A phenylalanine sits in the middle of a helical patch on this aldolase from Sphingomonadaceae, with another on either side and charged residues all around. A 69-residue minibinder was modelled against that patch, and a script edited it step by step, always working from the top-ranked design at the time, the parent sequence. The structures were all predicted, and every effect on binding described here came from a calculation on the interface, not from an experiment.

Target sequence: MTGFQDRERAEAEQFAHDADTLFRIQARRNRLLGEWAAQRMKLSPAETEAYAKGVVQADFEEAGDEDVIRKLMGDIIAAGADTTEGEVRLMLEAKQVEARRQFLT

Starting binder: PPPLSPEERLVREIAEQRFKRFLAIVNGDDDDDDADDDDGGDDDDFEEYLKRAYRRRMLRLFRRYRRRQ

The central phenylalanine was the target's F23, flanked by F15 and F60. The binder laid two helices across them, joined by an aspartate-rich loop.

## Step 1: F22I+V26F

With F22I+V26F, computed binding went down sharply. Both positions lay in the binder's first helix. F22 had reached the target's F23, R24, A27 and F60, whereas isoleucine touched only F23. The new ring at 26 met target F23, V56 and F60, but the backbone hydrogen bond from that position to target R31 disappeared, as did the bond from binder N27 to target K53. Moving the ring one turn along may have unsettled this end of the helix. The parent sequence stayed.

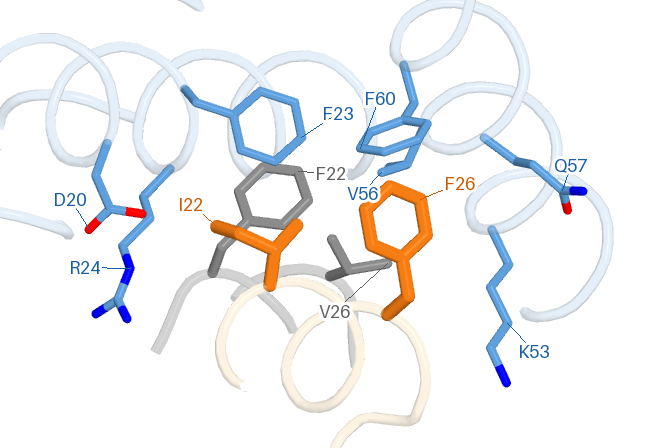
V26F and F22I near target F23, R24, V56 and F60, with old side chains in gray, new ones in orange and target residues in blue. Only one of the repeated predictions is pictured each time, with dashes for its possible hydrogen bonds; the text goes by what most predictions agree on, which may be fewer bonds.

## Step 2: R21H+D31P

Computed binding went up with R21H+D31P. In the first helix, the binder's R21 had stood near the target's R24, one positive charge beside another. Histidine, usually neutral, only grazed R24 and plausibly eased the repulsion. Loop position 31 had no lasting contact as either residue, though proline may have stiffened the loop. The binder's R56 also gained a salt bridge to target E61. Both edits entered the parent sequence, their separate contributions unknown.

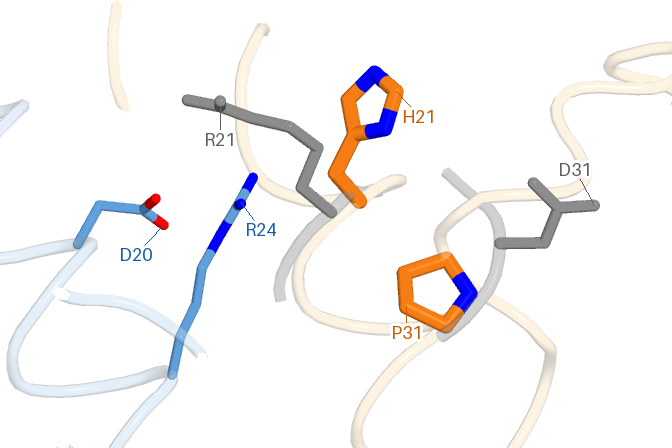
R21H and D31P, shown with the target's D20 and R24.

## Step 3: E7I+M58G+F62L

E7I+M58G+F62L sent computed binding far down, and the binder could no longer be placed reliably on the target. Before the edits, binder E7 had faced the target's acidic E8 and E11. In the second helix, F62 had rested on target F15, while M58 spread across target F15, A16, A19, D20 and F23. Glycine removes that whole side chain and tends to weaken helices, making M58G the likeliest cause. All three edits were discarded.

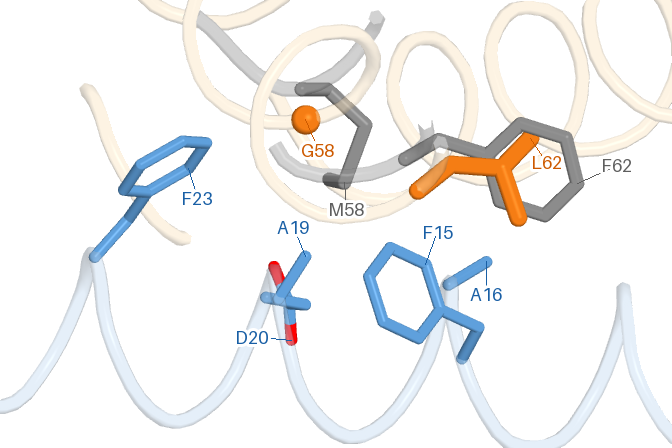
M58G and F62L beside target F15, A16, A19, D20 and F23.

## Step 4: E7M+Y54A

The pair E7M+Y54A lowered computed binding steeply and left the binder's placement uncertain. Methionine removed a negative charge near the target's E8 and E11, which seems an unlikely source of harm. In the second helix, the binder's Y54 had done two jobs: its ring lay against target F23 and F60, and it hydrogen-bonded to target D20. Alanine can do neither, so suspicion fell there. The parent sequence was unchanged.

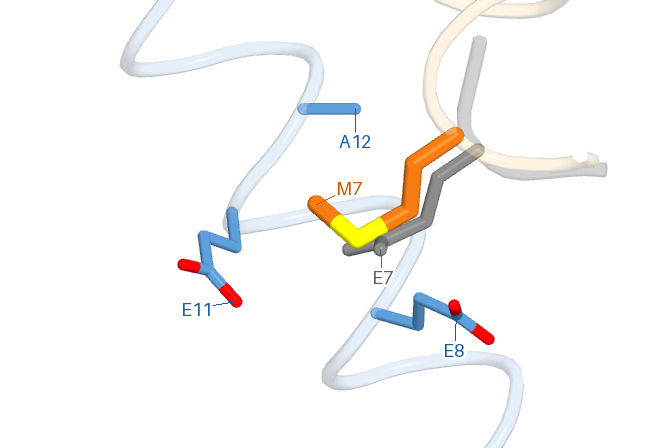
E7M with the target's E8, E11 and A12.

## Step 5: R57S+M58A

A large drop in computed binding followed R57S+M58A, which shortened two neighbors in the second helix. Serine still touched the target's F23 and F60 but lacked arginine's hydrogen bonds to target Q26 and the F60 backbone. Alanine merely brushed target F15 and F23, giving up methionine's broad coverage. A long, flexible, nonpolar chain probably suits the shallow surface over the target's A16 and A19. Neither edit was kept.

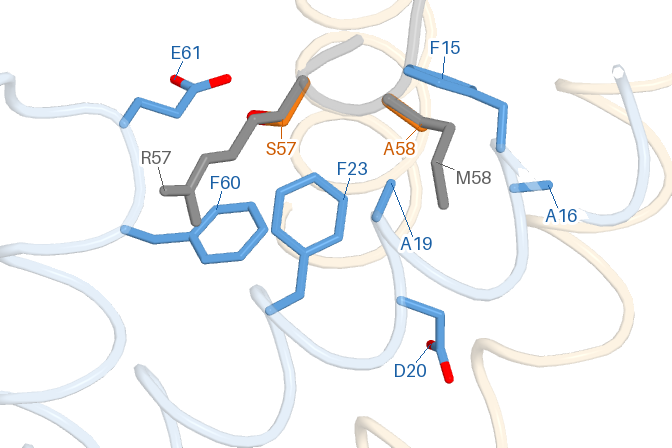
R57S and M58A among target F15, A16, A19, F23 and F60.

## Step 6: L10N+F22H

After L10N+F22H, computed binding was much lower. The binder's L10, early in the first helix, had leaned on the target's R9 and A12, which asparagine hardly reached. Histidine at 22 held on to target F23 and F60 but lost R24 and A27. Both edits put polar groups where hydrophobic ones had been, probably a poor exchange so close to the target's aromatic rings in the case of F22H. The design was set aside.

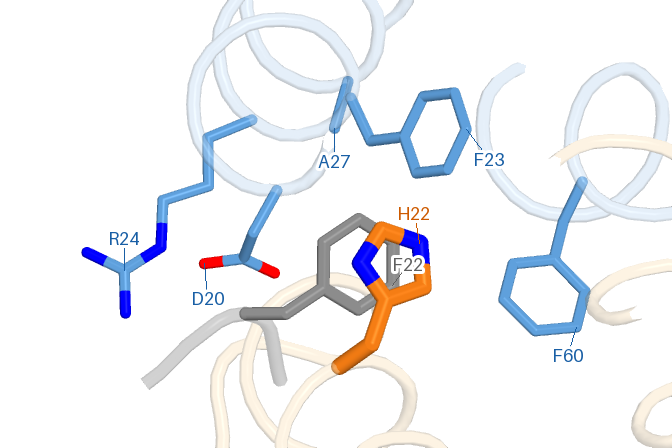
F22H surrounded by target D20, F23, R24, A27 and F60.

## Step 7: E7M+I25T

E7M+I25T raised computed binding. Methionine lay along the target's E8 and E11 without the repulsion that glutamate had brought. Farther along the first helix, threonine gave up isoleucine's contact with target F103, stayed against R24 and R28, and added a hydrogen bond to R24. A small polar group seemed a good match for these arginines.

Both edits were carried forward. Because E7M was tolerated here, Y54A became the more convincing explanation for step 4.

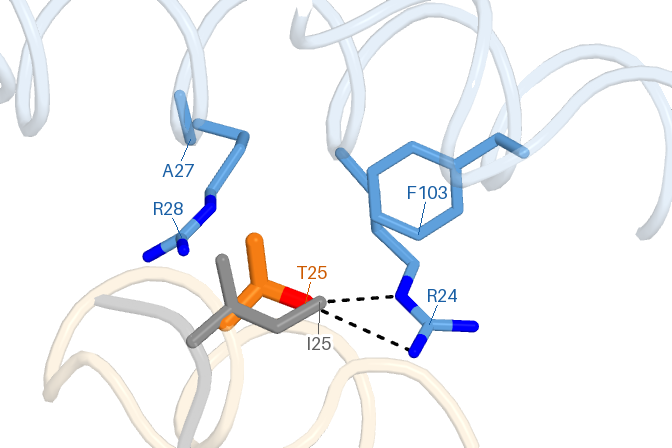
I25T next to target R24, A27, R28 and F103.

## Step 8: L61A+F62Y

Computed binding held about level with L61A+F62Y, late in the second helix. The binder's L61 had covered the target's F15, A19 and F23, and alanine retained only faint contact with the two rings. Tyrosine at 62 sat on F15 as phenylalanine had. L61 thus appeared less important than its position suggested, unless the tyrosine offset its loss. The parent sequence remained in place.

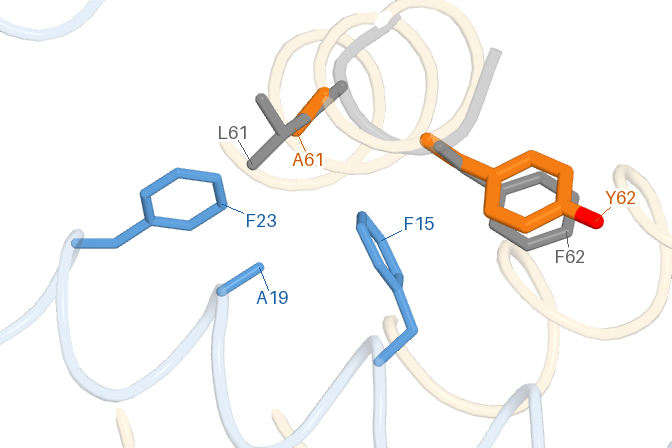
L61A and F62Y with target F15, A19 and F23.

## Step 9: Q17R+D30P

Q17R+D30P made little difference to computed binding. In the first helix, the binder's Q17 had lacked a regular partner, and arginine formed a salt bridge with the target's E13. Loop position 30 stayed clear of the target before and after. Exposed salt bridges compete with water and often add little, which may have been true here. The edits were not adopted.

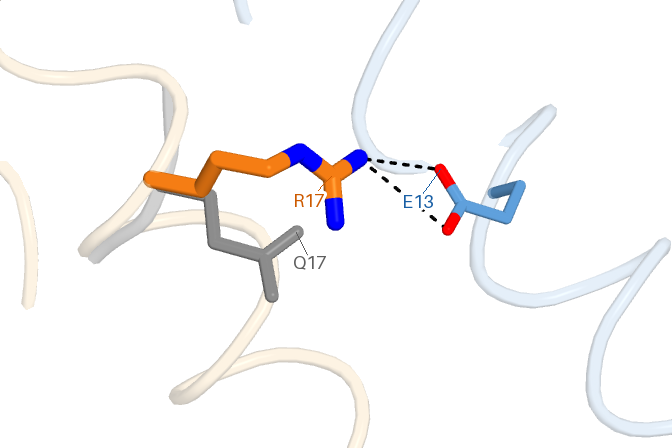
Q17R and the target's E13.

## Step 10: M7F+I14T

Computed binding went down with M7F+I14T, both in the first helix. Phenylalanine touched the target's E8 but lost methionine's contact with E11. Threonine stayed against target E13 and A16 while letting go of A12. The salt bridge from the binder's own E13 to target R9 vanished too. This stretch of helix may have fitted less snugly, though neither edit could be singled out, and both were dropped.

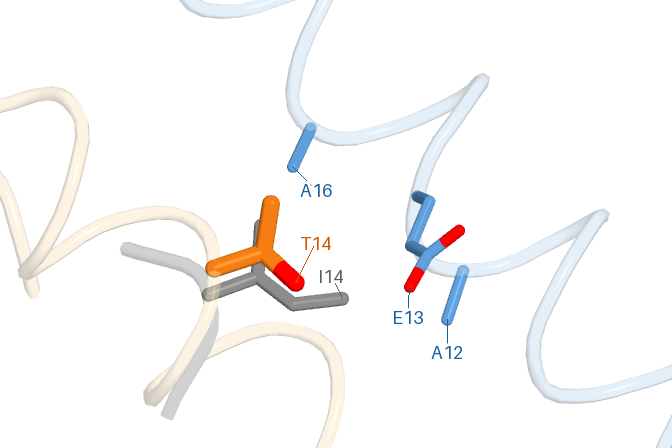
I14T beside target A12, E13 and A16.

## Step 11: I14A+R18E+F62Y

The triple edit I14A+R18E+F62Y moved computed binding up, a result the local contacts did not readily explain. Alanine at 14 touched only the target's E13. Glutamate at 18 stayed against target A16, H17 and D20, but lost arginine's hydrogen bond to H17 and put a negative charge near D20. Tyrosine at 62 remained on target F15.

Elsewhere, binder H21 gained a backbone hydrogen bond with target R24, and binder T25 reached target A27, so the first helix may have settled differently. All three edits joined the parent sequence.

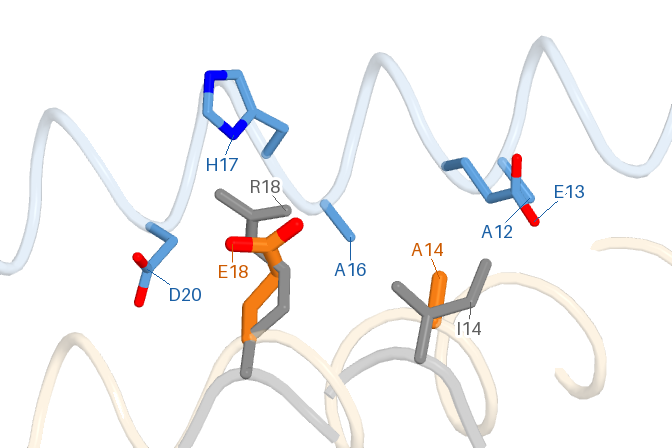
R18E and I14A facing target A12, E13, A16, H17 and D20.

## Step 12: F46Y+R57H+Y62F

With F46Y+R57H+Y62F, all in the second helix, computed binding fell. Tyrosine at 46 kept its contact with the target's Q57 and added a hydrogen bond to the target's K53 backbone. Histidine at 57 stayed on target F23 and F60 without arginine's two hydrogen bonds, and phenylalanine at 62 still met target F15. With gains and losses mixed, the cause was unclear. The parent sequence stood.

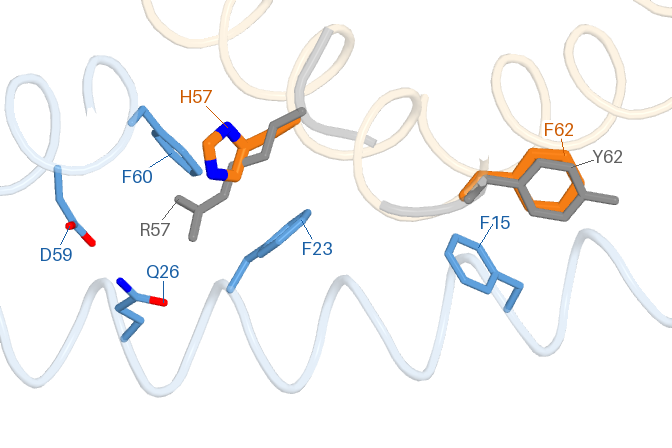
R57H and Y62F with target F15, F23, Q26 and F60.

## Step 13: Q17R+R57N

Q17R+R57N left computed binding essentially where it was. Arginine at 17 again paired with the target's E13. Asparagine at 57 touched only target F23, losing the F60 contact and both hydrogen bonds. Since Q17R had shown no benefit in step 9, R57 looked replaceable, which pointed toward M58A as the main problem in step 5. Neither edit was carried forward.

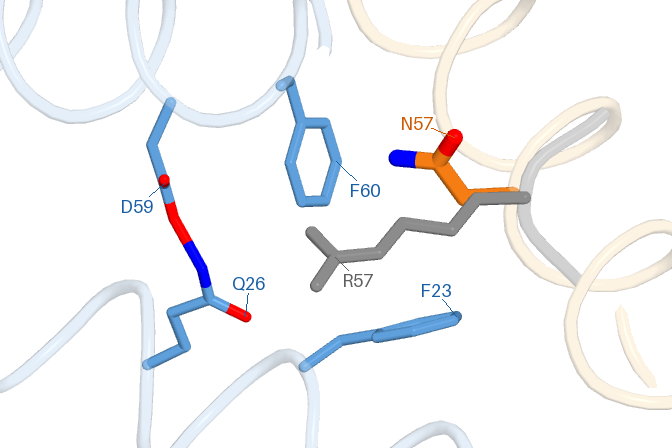
R57N near target F23, Q26, D59 and F60.

## Step 14: E18M+L50H

Computed binding dropped a long way with E18M+L50H. Methionine at 18 removed the charge near the target's D20 but lost contact with H17. In the second helix, histidine at 50 pressed against target F60, which leucine had only skimmed. Meanwhile binder T25 lost its hydrogen bond to target R24 and its contact with A27, and binder H21 no longer nestled against R24. Either edit might have shifted the first helix, and both were rejected.

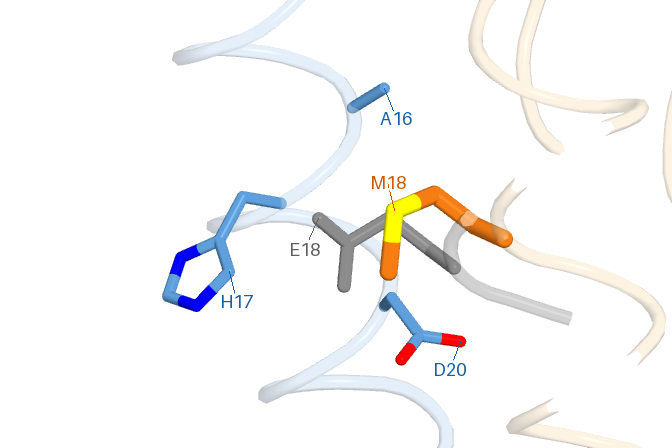
E18M alongside target A16, H17 and D20.

## Step 15: L61I+R66E

There was no real change in computed binding with L61I+R66E. Isoleucine covered the same target residues as leucine, F15, A19 and F23, consistent with the tolerance seen at 61 in step 8. Position 66, near the end of the second helix, did not engage the target with either charge. The parent sequence was retained.

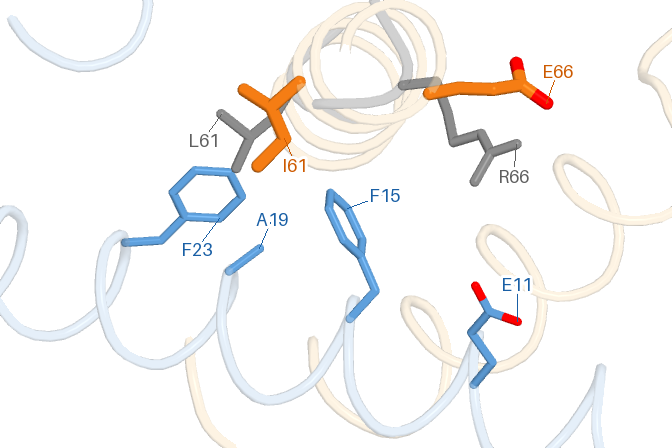
L61I and R66E with target E11, F15, A19 and F23.

## Step 16: F46Y+A53E

F46Y+A53E brought computed binding down. Tyrosine at 46 touched the target's Q57 as phenylalanine had. Glutamate at 53 kept alanine's contact with target F60, and binder R57 lost its hydrogen bond to target Q26. A carboxylate against a nonpolar ring could have been costly, but F46Y had also been part of the decline in step 12 and may have contributed. Both edits were left behind.

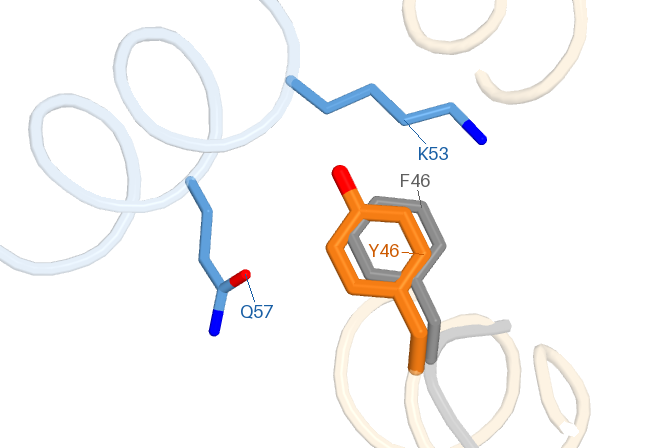
F46Y beside the target's K53 and Q57.

## Step 17: N27A+M58Q+Y65F

N27A+M58Q+Y65F cut computed binding heavily. Alanine at 27 still hydrogen-bonded to the target's K53, through the backbone, and phenylalanine at 65 stayed on target F15. Glutamine at 58 bonded to the target's A16 backbone but lost F15 and A19. Although close to methionine in length, it is polar, suggesting that this spot needed hydrophobicity as well as reach. These edits were not kept.

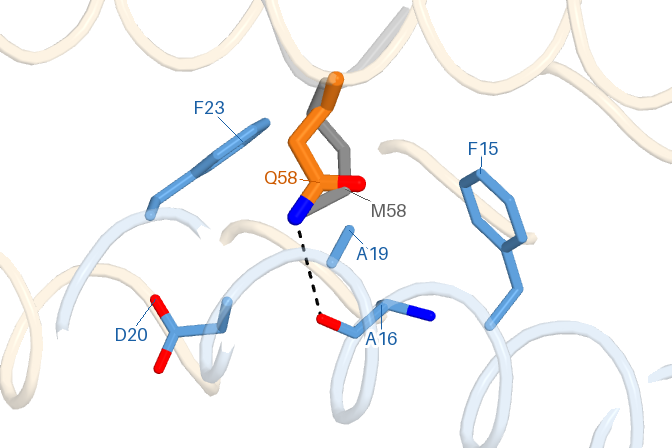
M58Q among target F15, A16, A19, D20 and F23.

## What this target wants

The best design was the one from step 11, carrying E7M+I14A+R18E+R21H+I25T+D31P+F62Y. Its computed binding was far above that of the starting binder, and its interface was predicted with confidence.

Final binder: PPPLSPMERLVREAAEQEFKHFLATVNGDDPDDDADDDDGGDDDDFEEYLKRAYRRRMLRLYRRYRRRQ

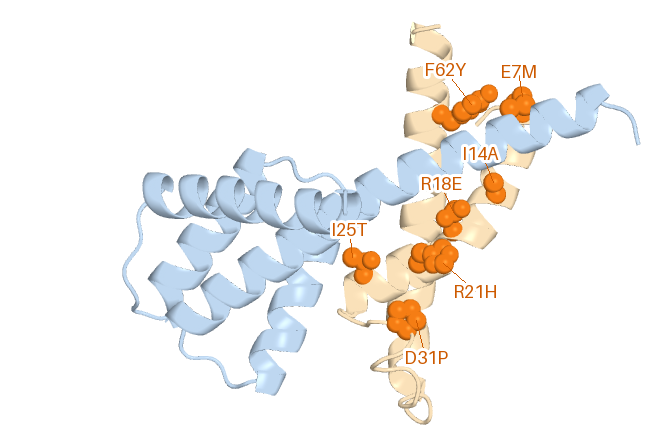
The final complex, with the target in pale blue, the binder in pale orange and the side chains that differ from the start as orange spheres.

The predictions favored keeping large, mostly nonpolar side chains over the target's F15, F23 and F60. Binder F22, Y54 and M58 appeared to carry the interface: an aromatic ring at 22, a ring that could also bond to target D20 at 54, and a long hydrophobic chain at 58. Every design that replaced one of them lost much of its computed binding, although each included other edits. Positions 57 and 61 were more forgiving, and either phenylalanine or tyrosine at 62 could cover target F15.

Around the rim, the predictions favored methionine at 7 beside the target's E8 and E11, and histidine at 21 and threonine at 25 beside its R24. Alanine at 14 and glutamate at 18 did well together with tyrosine at 62, for less obvious reasons.

The modelled results argued against shrinking the three central side chains or making them more polar, and more tentatively against histidine at 50 or glutamate at 53 next to target F60. An extra salt bridge or hydrogen bond was no guarantee of higher computed binding.